Biochemist: The target is a demethylmenaquinone methyltransferase from Planctomycetota: MIDLSKPISRWSDLRILWHLLCSPVHGDTHERRLENFYRGQANDYDSFRARMLHGRSDLIAWIPFPDQGIWVDMGAGTGHNLFAAGPRAVKMNQIHLVDLSSSLLQVAQQRIQANQIDNAQIHHTDATLLDLPDASVDVVTFSYSLTMIPDWFAAIETAHRILKPGGLIAVTDFYVSRKHADTDRRQHGWLRRSFWSLWFAADNVFLNGDHLAMLDRRFEIQRCEERLGSVPYLPMARAPYYLFMGRKADSTPIATPTLQVSADTNLSAPNRPDRVH

The starting design is a 92-residue minibinder: SRKEEIKELLKEEFSDMVEEGMFSGYEPLSEEEILEKFNSSLDEVFSTGDPDDAEEFVEWLFDLAPSLDGEDEDDFYELMVFIIMAYFKFFS

Predicted structure:
Amino acid sequence: MIDLSKPISRWSDLRILWHLLCSPVHGDTHERRLENFYRGQANDYDSFRARMLHGRSDLIAWIPFPDQGIWVDMGAGTGHNLFAAGPRAVKMNQIHLVDLSSSLLQVAQQRIQANQIDNAQIHHTDATLLDLPDASVDVVTFSYSLTMIPDWFAAIETAHRILKPGGLIAVTDFYVSRKHADTDRRQHGWLRRSFWSLWFAADNVFLNGDHLAMLDRRFEIQRCEERLGSVPYLPMARAPYYLFMGRKADSTPIATPTLQVSADTNLSAPNRPDRVH
Amino acid sequence: SRKEEIKELLKEEFSDMVEEGMFSGYEPLSEEEILEKFNSSLDEVFSTGDPDDAEEFVEWLFDLAPSLDGEDEDDFYELMVFIIMAYFKFFS
């Protein structure tokens, strides 16, 4: 039981939450109704997991969507990002919602029709196979989708290919830090890296330390935040996620880098989030 | 299975905590007895998900916490959160 001789602590909060989540209720119908309310939230794993998807609206708020521009949402699901953009989406020329799940896209289509959105098109396809012209889109987003794409490298390369020079990629997802993260990156402890990786893998969500590193290498970083998100019913628990916004370079400078590149490649410079190294 | 992999991860982390002396001040049990109790209780709970066994196990884990401070307290708190999250995922 709670030791009342000590200050209230996060341990007391965790113990109370544990009892609310996992203890049976013995009592009258009123107490059973209260427990059913809490257990409905606790026993609905899909609702629980969805409440852990932090930062999606913040990511969309970061993006300066150009009027009459083209936006591709990779792993669009039920269209959450489209509706988070709200009026800014209405001003776009074309919005492409891409997902492998026909059932989620069917919900997205129903929402699009119900809201009279006539500039959004559904693509039931693999993100790596999206057939849009090179340098044709202004914005590409991934919200909690890279971790569900086995060939995530190819998905990021597709995003880079279809983006215009100066176009933006924006990504939010769960992640693990690399074991020997650079000075500007958050390094997760062994337990956090291993636990979340296994916990999410049970749902075919594969956390990766290389996603953020490739994004930083492939794009000019505009904004990046590494955060700890709350976990439903566990007020001291945190799951790591990031937000990244990057810009496709206008051009790759032509240099006499054959000699310099060979020397730099031999030094194997560490992967850093800033672009000054 | 992912459940078994998580269970073994939790055991490894707790074993490391015991080897570092985190619970050397806990007088009811020796460090060896603490490790044996953790491993056997986690095995039993993760085998069946029996809520009475889980409650007994978690209440005992809370009994270990008062002697901790600093980074040891933070590390053990995180371990307990992961035990609870895993139990919820696989049995609730």

Where does it sit?

Structural biologist: Binder helices 1, 3 and 4 cover a largely hydrophobic site. Target W11, L14 and W18 form one part, and F195, W196 and W199 another, with arginines nearby. All structures and binding effects here, however plausible, are computed predictions rather than measurements.

Biochemist: Binder Y77, in helix 4, rests against target R10, W11, L14 and M236. Would dropping Y77F mean missing a better binder?

Structural biologist: No, predicted binding is about the same, so the starting design remains the parent. Phenylalanine keeps those contacts, suggesting the hydroxyl adds little in this design.

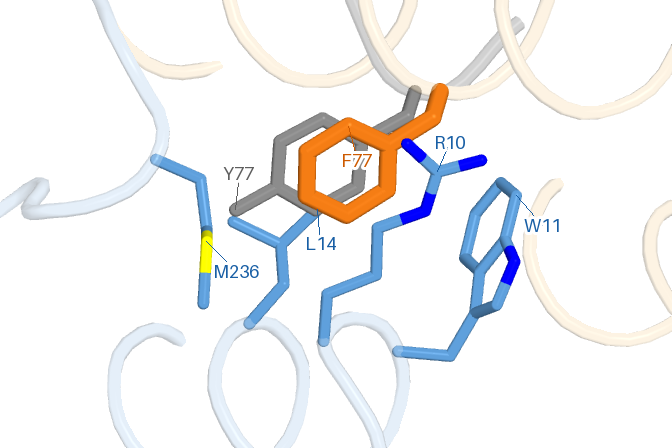
Y77F, with the old side chain gray, the new one orange, and target R10, W11, L14 and M236 blue. Only one of the repeated predictions is pictured each time, with dashes for its possible hydrogen bonds; only those that persist from model to model count as bonds in the text.

Biochemist: Binder E73, in helix 4, touches and hydrogen-bonds to target W11. Does E73R give the target a stronger partner?

Structural biologist: No, a weaker one is predicted, with no reliable placement. Arginine may be repelled by nearby target R10.

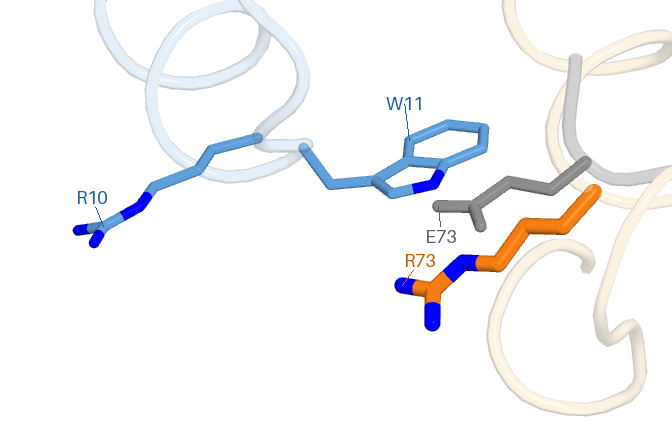
E73R beside target R10 and W11.

Biochemist: Binder I6, in helix 1, touches target F195 and L198. Binder K89, in helix 4, hydrogen-bonds to target Y45 and the W199 backbone, and pairs with D203. Do I6T and K89H, together with Y77L, improve binding, or are they a liability?

Structural biologist: Together they're a predicted liability. The modelled pose is uncertain, so contacts can't explain it, and no single mutation can be blamed.

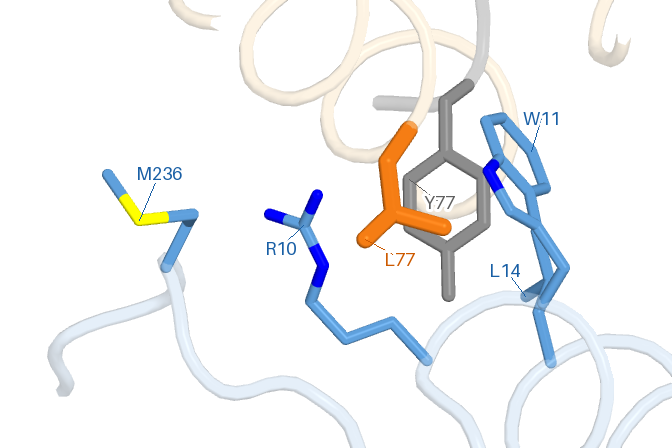
Y77L among target R10, W11, L14 and M236.

Biochemist: Binder L79, in helix 4, only grazes target L191. What is the predicted binding consequence of L79F?

Structural biologist: None. The ring also just brushes L191, probably too peripheral to matter. Despite new hydrogen bonds elsewhere, the parent stays.

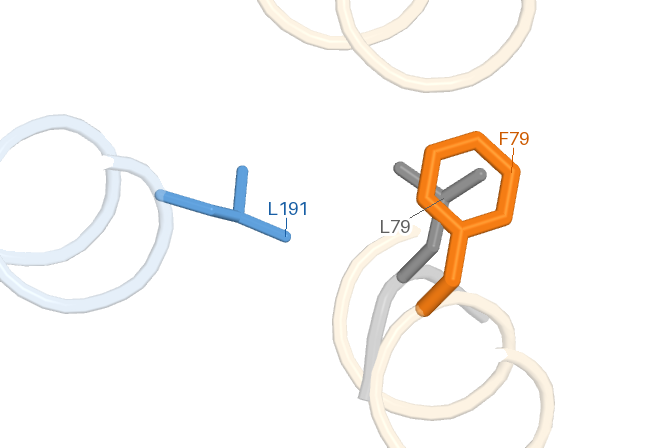
L79F beside target L191.

Biochemist: Binder F82, in helix 4, nestles among target L191, R192, F195 and W196. Is F82K likely to hurt the interaction?

Structural biologist: Yes, it's predicted to hurt, and no dependable pose emerges. Lysine probably sacrifices aromatic packing while burying a positive charge near target R192.

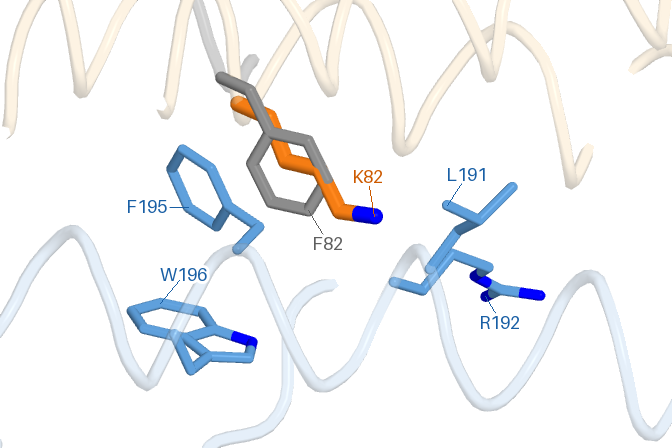
F82K among target L191, R192, F195 and W196.

Biochemist: Binder V81, also in helix 4, touches target L14 and A237. With V81Y, should we expect improvement?

Structural biologist: Yes, improvement is expected, and this becomes the parent. Tyrosine reaches target L14, L17, W196, Y233 and L234, and hydrogen-bonds to the P232 backbone. It seems to fill space valine leaves empty while anchoring its hydroxyl. Binder Y77 also gains a hydrogen bond to the target Y233 backbone.

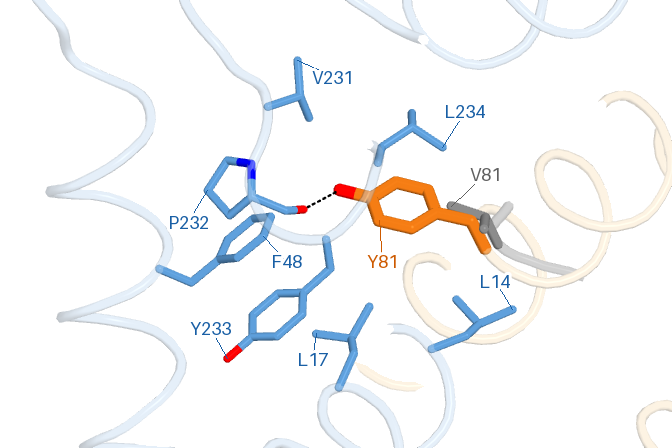
V81Y with target L14, L17, P232, Y233 and L234.

Biochemist: Binder V58, in helix 3, touches target W18, while binder F88, in helix 4, now meets target L21, Q41 and Y45. Would skipping V58L with F88I mean missing a better binder?

Structural biologist: Yes, the pair is predicted to bind better and is carried forward. Binder L58 stays on target W18, and binder I88 meets target L21, C22 and Y45. These aliphatic shapes may fit more snugly, though neither mutation is isolated.

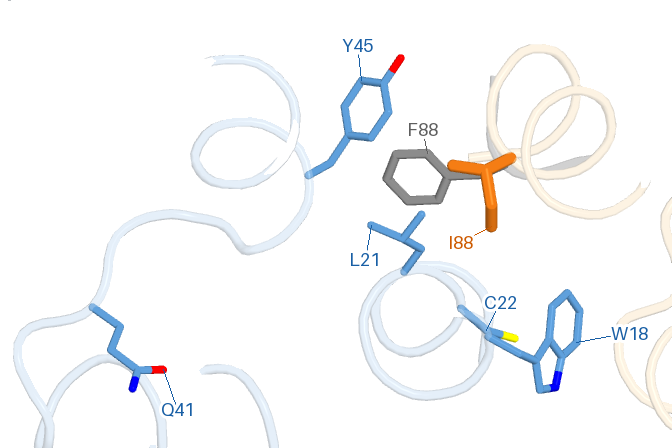
F88I among target W18, L21, C22, Q41 and Y45.

Biochemist: Binder E13, in helix 1, lies against target L191; binder E73 and I88 retain the contacts described. Do E13M, E73N and I88K make a stronger partner?

Structural biologist: Yes, a stronger one is predicted, making this the parent. Methionine stays on target L191, plausibly suiting it better than a charge. Asparagine touches target W11 and hydrogen-bonds to R10. Lysine lies along target L21 and Y45 and hydrogen-bonds to the L21 backbone. The credit belongs to the group.

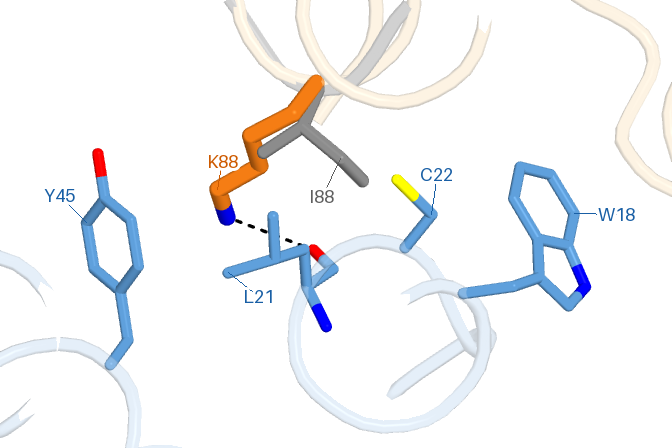
I88K among target W18, L21, C22 and Y45.

Biochemist: Binder I6 still touches target F195 and L198, and binder I84, in helix 4, meets target L14, L17 and W18. Is I6F with I84M an improvement or a liability?

Structural biologist: A predicted liability. Both keep their partners, and the ring adds target W199, but binder M85 loses its contact with target W196 and its backbone hydrogen bond to W199. Crowding is one possibility.

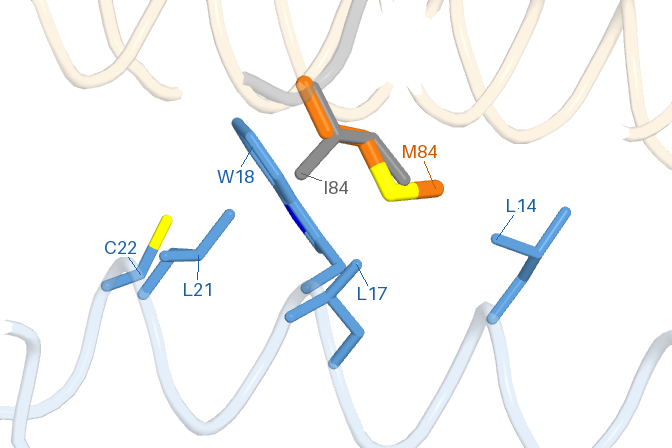
I84M among target L14, L17, W18, L21 and C22.

Biochemist: Binder L58 touches target W18, while binder Y81 and K88 bond to the target backbone at P232 and L21. Briefly, what follows from L58V, Y81V and K88I together?

Structural biologist: A large predicted decline. Both hydrogen bonds vanish, and binder V81 reaches only target L14 and L234. Losing tyrosine probably matters, given its earlier benefit, but the other mutations may contribute.

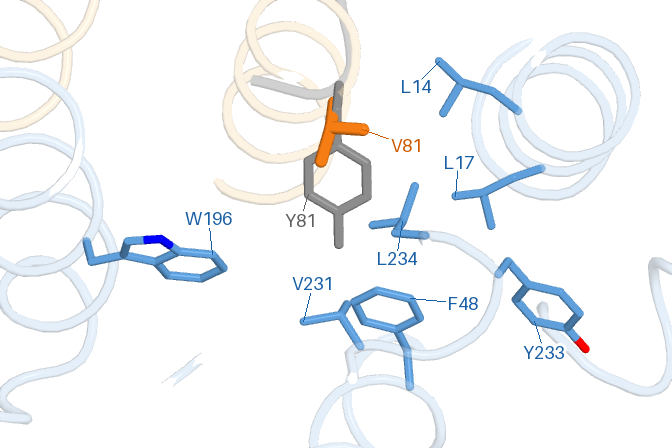
Y81V with target L14, L17, W196, Y233 and L234.

Biochemist: Is I6F alone, replacing the isoleucine against target F195 and L198, likely to hurt?

Structural biologist: Yes, predicted binding weakens. The ring again adds target W199, while binder M85 and K89 lose some contacts. Its bulk may unsettle helix 4, so an added contact needn't mean a better fit.

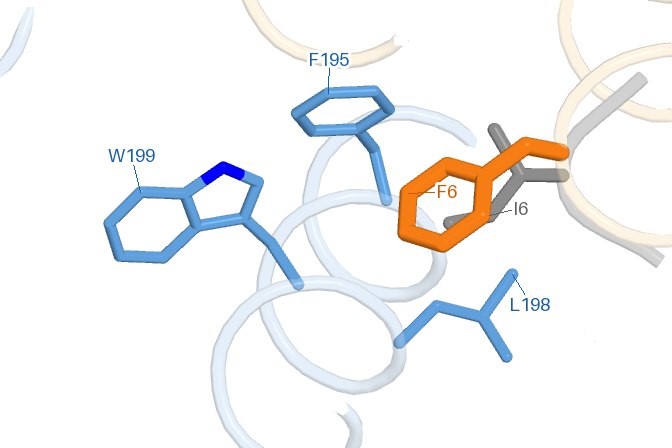
I6F beside target F195, L198 and W199.

Biochemist: Binder P51, in helix 3, touches target P24. Binder M85, in helix 4, sits among target F48, W196 and W199, and the binder's terminal S92 skims target L21 and C22. Should we expect improvement from P51Y, M85S and S92Y?

Structural biologist: No, expect a large decline. Binder Y51 gains contacts, including a hydrogen bond to target W18, and binder Y92 stays marginal. Serine at 85 keeps target W199 but loses F48 and W196. Emptying that aromatic pocket is a plausible cause, though it isn't isolated.

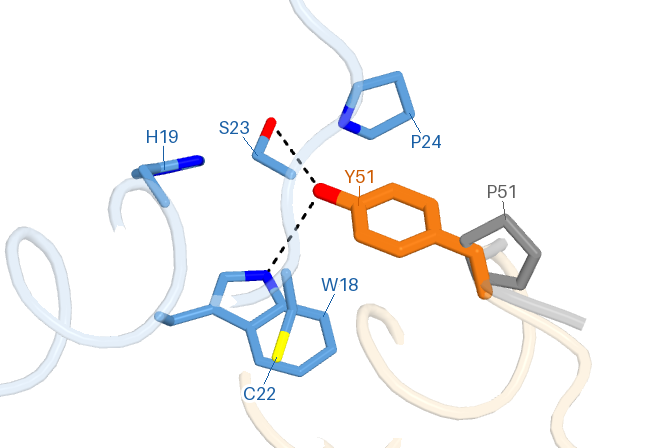
P51Y with target W18, H19, C22, S23 and P24.

Biochemist: In binder helix 1, E5 touches target L198, and E12 touches target W190 and L191. Binder Y81 still bonds to target P232. Would dropping the design with E5K, E12R and Y81L mean missing a better binder?

Structural biologist: No, drop it; predicted binding falls sharply. With no trustworthy pose, contacts can't say why. Leucine lacks tyrosine's reach and hydroxyl, and the charge reversals may also suit this arginine-bearing site poorly.

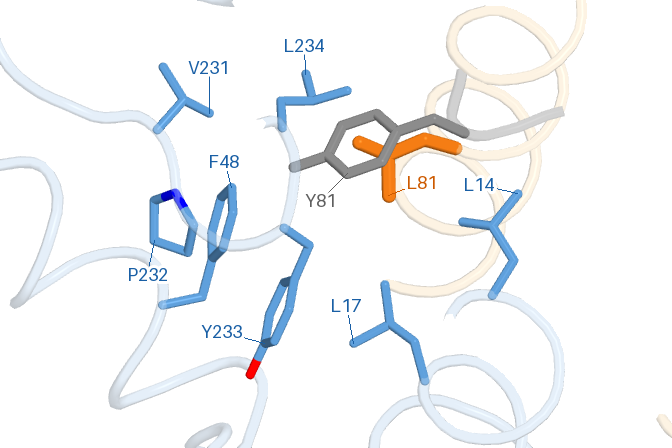
Y81L with target L14, L17, P232, Y233 and L234.

Biochemist: Binder M80, in helix 4, leans on target W11 and L14. Does M80T make a stronger partner?

Structural biologist: No, an equivalent one is predicted, so the parent stays. Threonine keeps both contacts, suggesting methionine's length is unnecessary here.

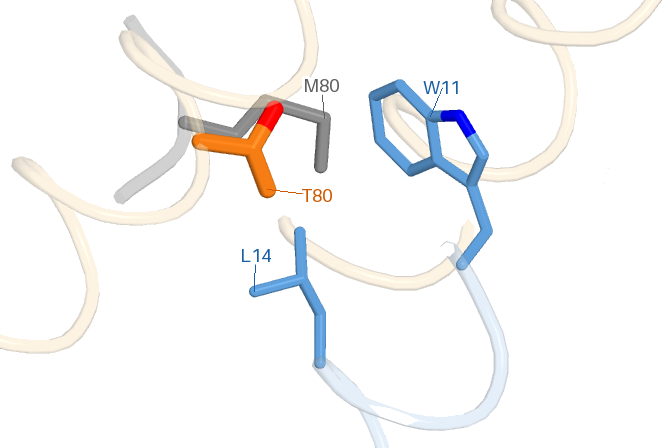
M80T beside target W11 and L14.

Biochemist: Binder A86, in helix 4, hardly reaches target F195 and W199. Does A86V improve binding, or is it a liability?

Structural biologist: Neither; it's modelled as neutral and isn't kept. Valine settles against target F195, but binder N73 and M85 lose hydrogen bonds, perhaps offsetting that gain.

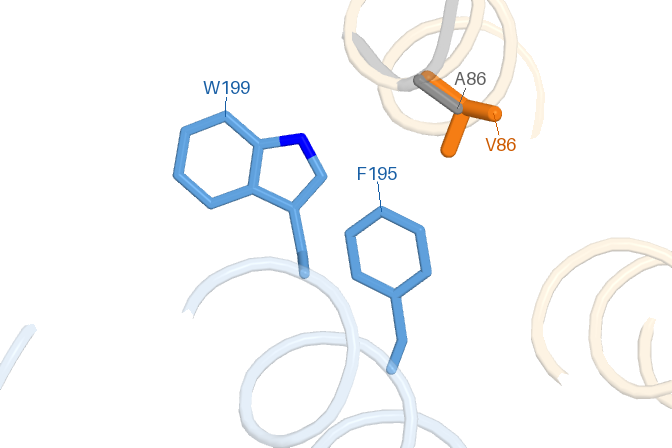
A86V beside target F195 and W199.

Biochemist: Binder I84 lies against target L14, L17 and W18. What is the predicted consequence of I84M alone?

Structural biologist: None. Methionine keeps those partners, and the parent stays. That points to I6F as the problem in their combined design. Binder M85 loses target W196 here too, so that loss alone seems tolerable.

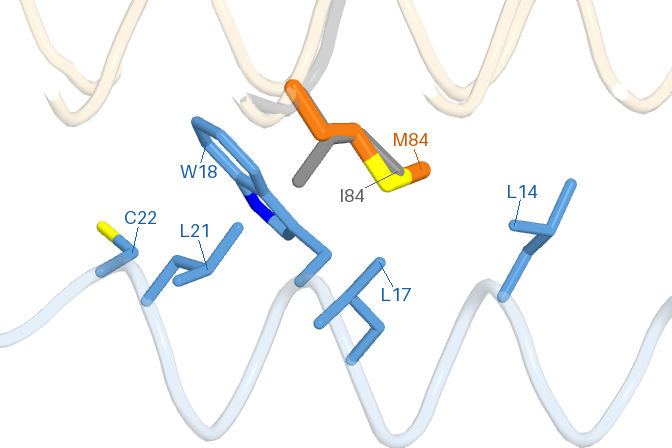
I84M with target L14, L17, W18, L21 and C22.

Biochemist: Binder I6 touches target F195 and L198, while binder N73 and Y81 hydrogen-bond to target R10 and P232. Are I6F, N73E and Y81V together likely to hurt?

Structural biologist: Yes, the predicted loss is large. Phenylalanine adds target W199, glutamate bonds to target W11 instead of R10, and valine retains only target L14 and L234. Binder Y77 also loses packing against target Y233 and P235. Extra bulk at 6 and a gap at 81 probably both contribute.

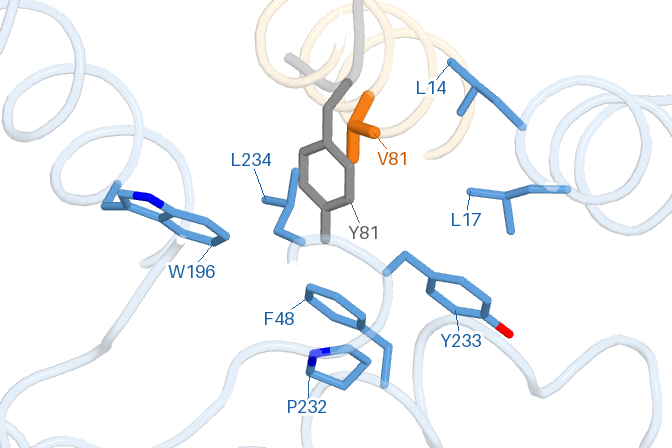
Y81V among target L14, L17, W196, P232, Y233 and L234.

Biochemist: Which design comes out best overall?

Structural biologist: The one carrying E13M, V58L, E73N, V81Y and F88K: SRKEEIKELLKEMFSDMVEEGMFSGYEPLSEEEILEKFNSSLDEVFSTGDPDDAEEFLEWLFDLAPSLDGEDNDDFYELMYFIIMAYKKFFS

It is predicted to bind far better than the start, with a confidently modelled interface.

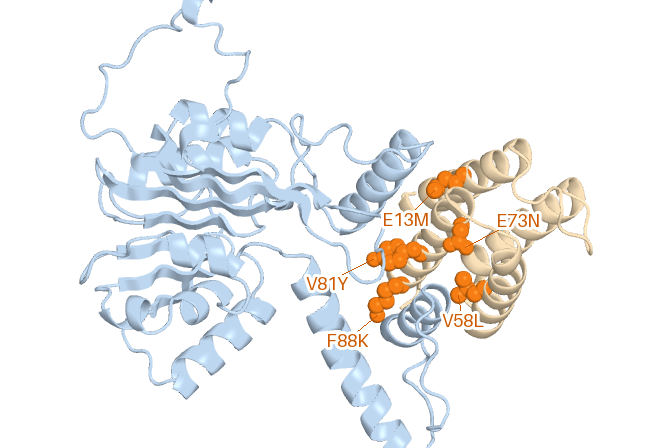
The final complex, with the target pale blue, the binder pale orange, and side chains that differ from the start as orange spheres.

Biochemist: What does this target want from a binder?

Structural biologist: The predictions favor an interface centered on binder helix 4. Tyrosine at 81 has the clearest support, combining hydrophobic packing with a hydrogen bond to the target backbone. Phenylalanine at 82 and, less certainly, methionine at 85 suit the target's aromatic cluster, while binder Y77 spans target W11 and the loop around Y233.

Around that core, they favor binder M13, L58, N73 and K88, although these are supported only in combinations. Binder E59, D74, D75 and E78 pair with target arginines, and binder K89 with target D203. Binder positions 79, 80, 84 and 86 tolerate the mutations tried without benefit.

In the binder, the predictions argue against positive charge at 73 or 82, phenylalanine in place of isoleucine at 6, and designs that shrink 81 or 85.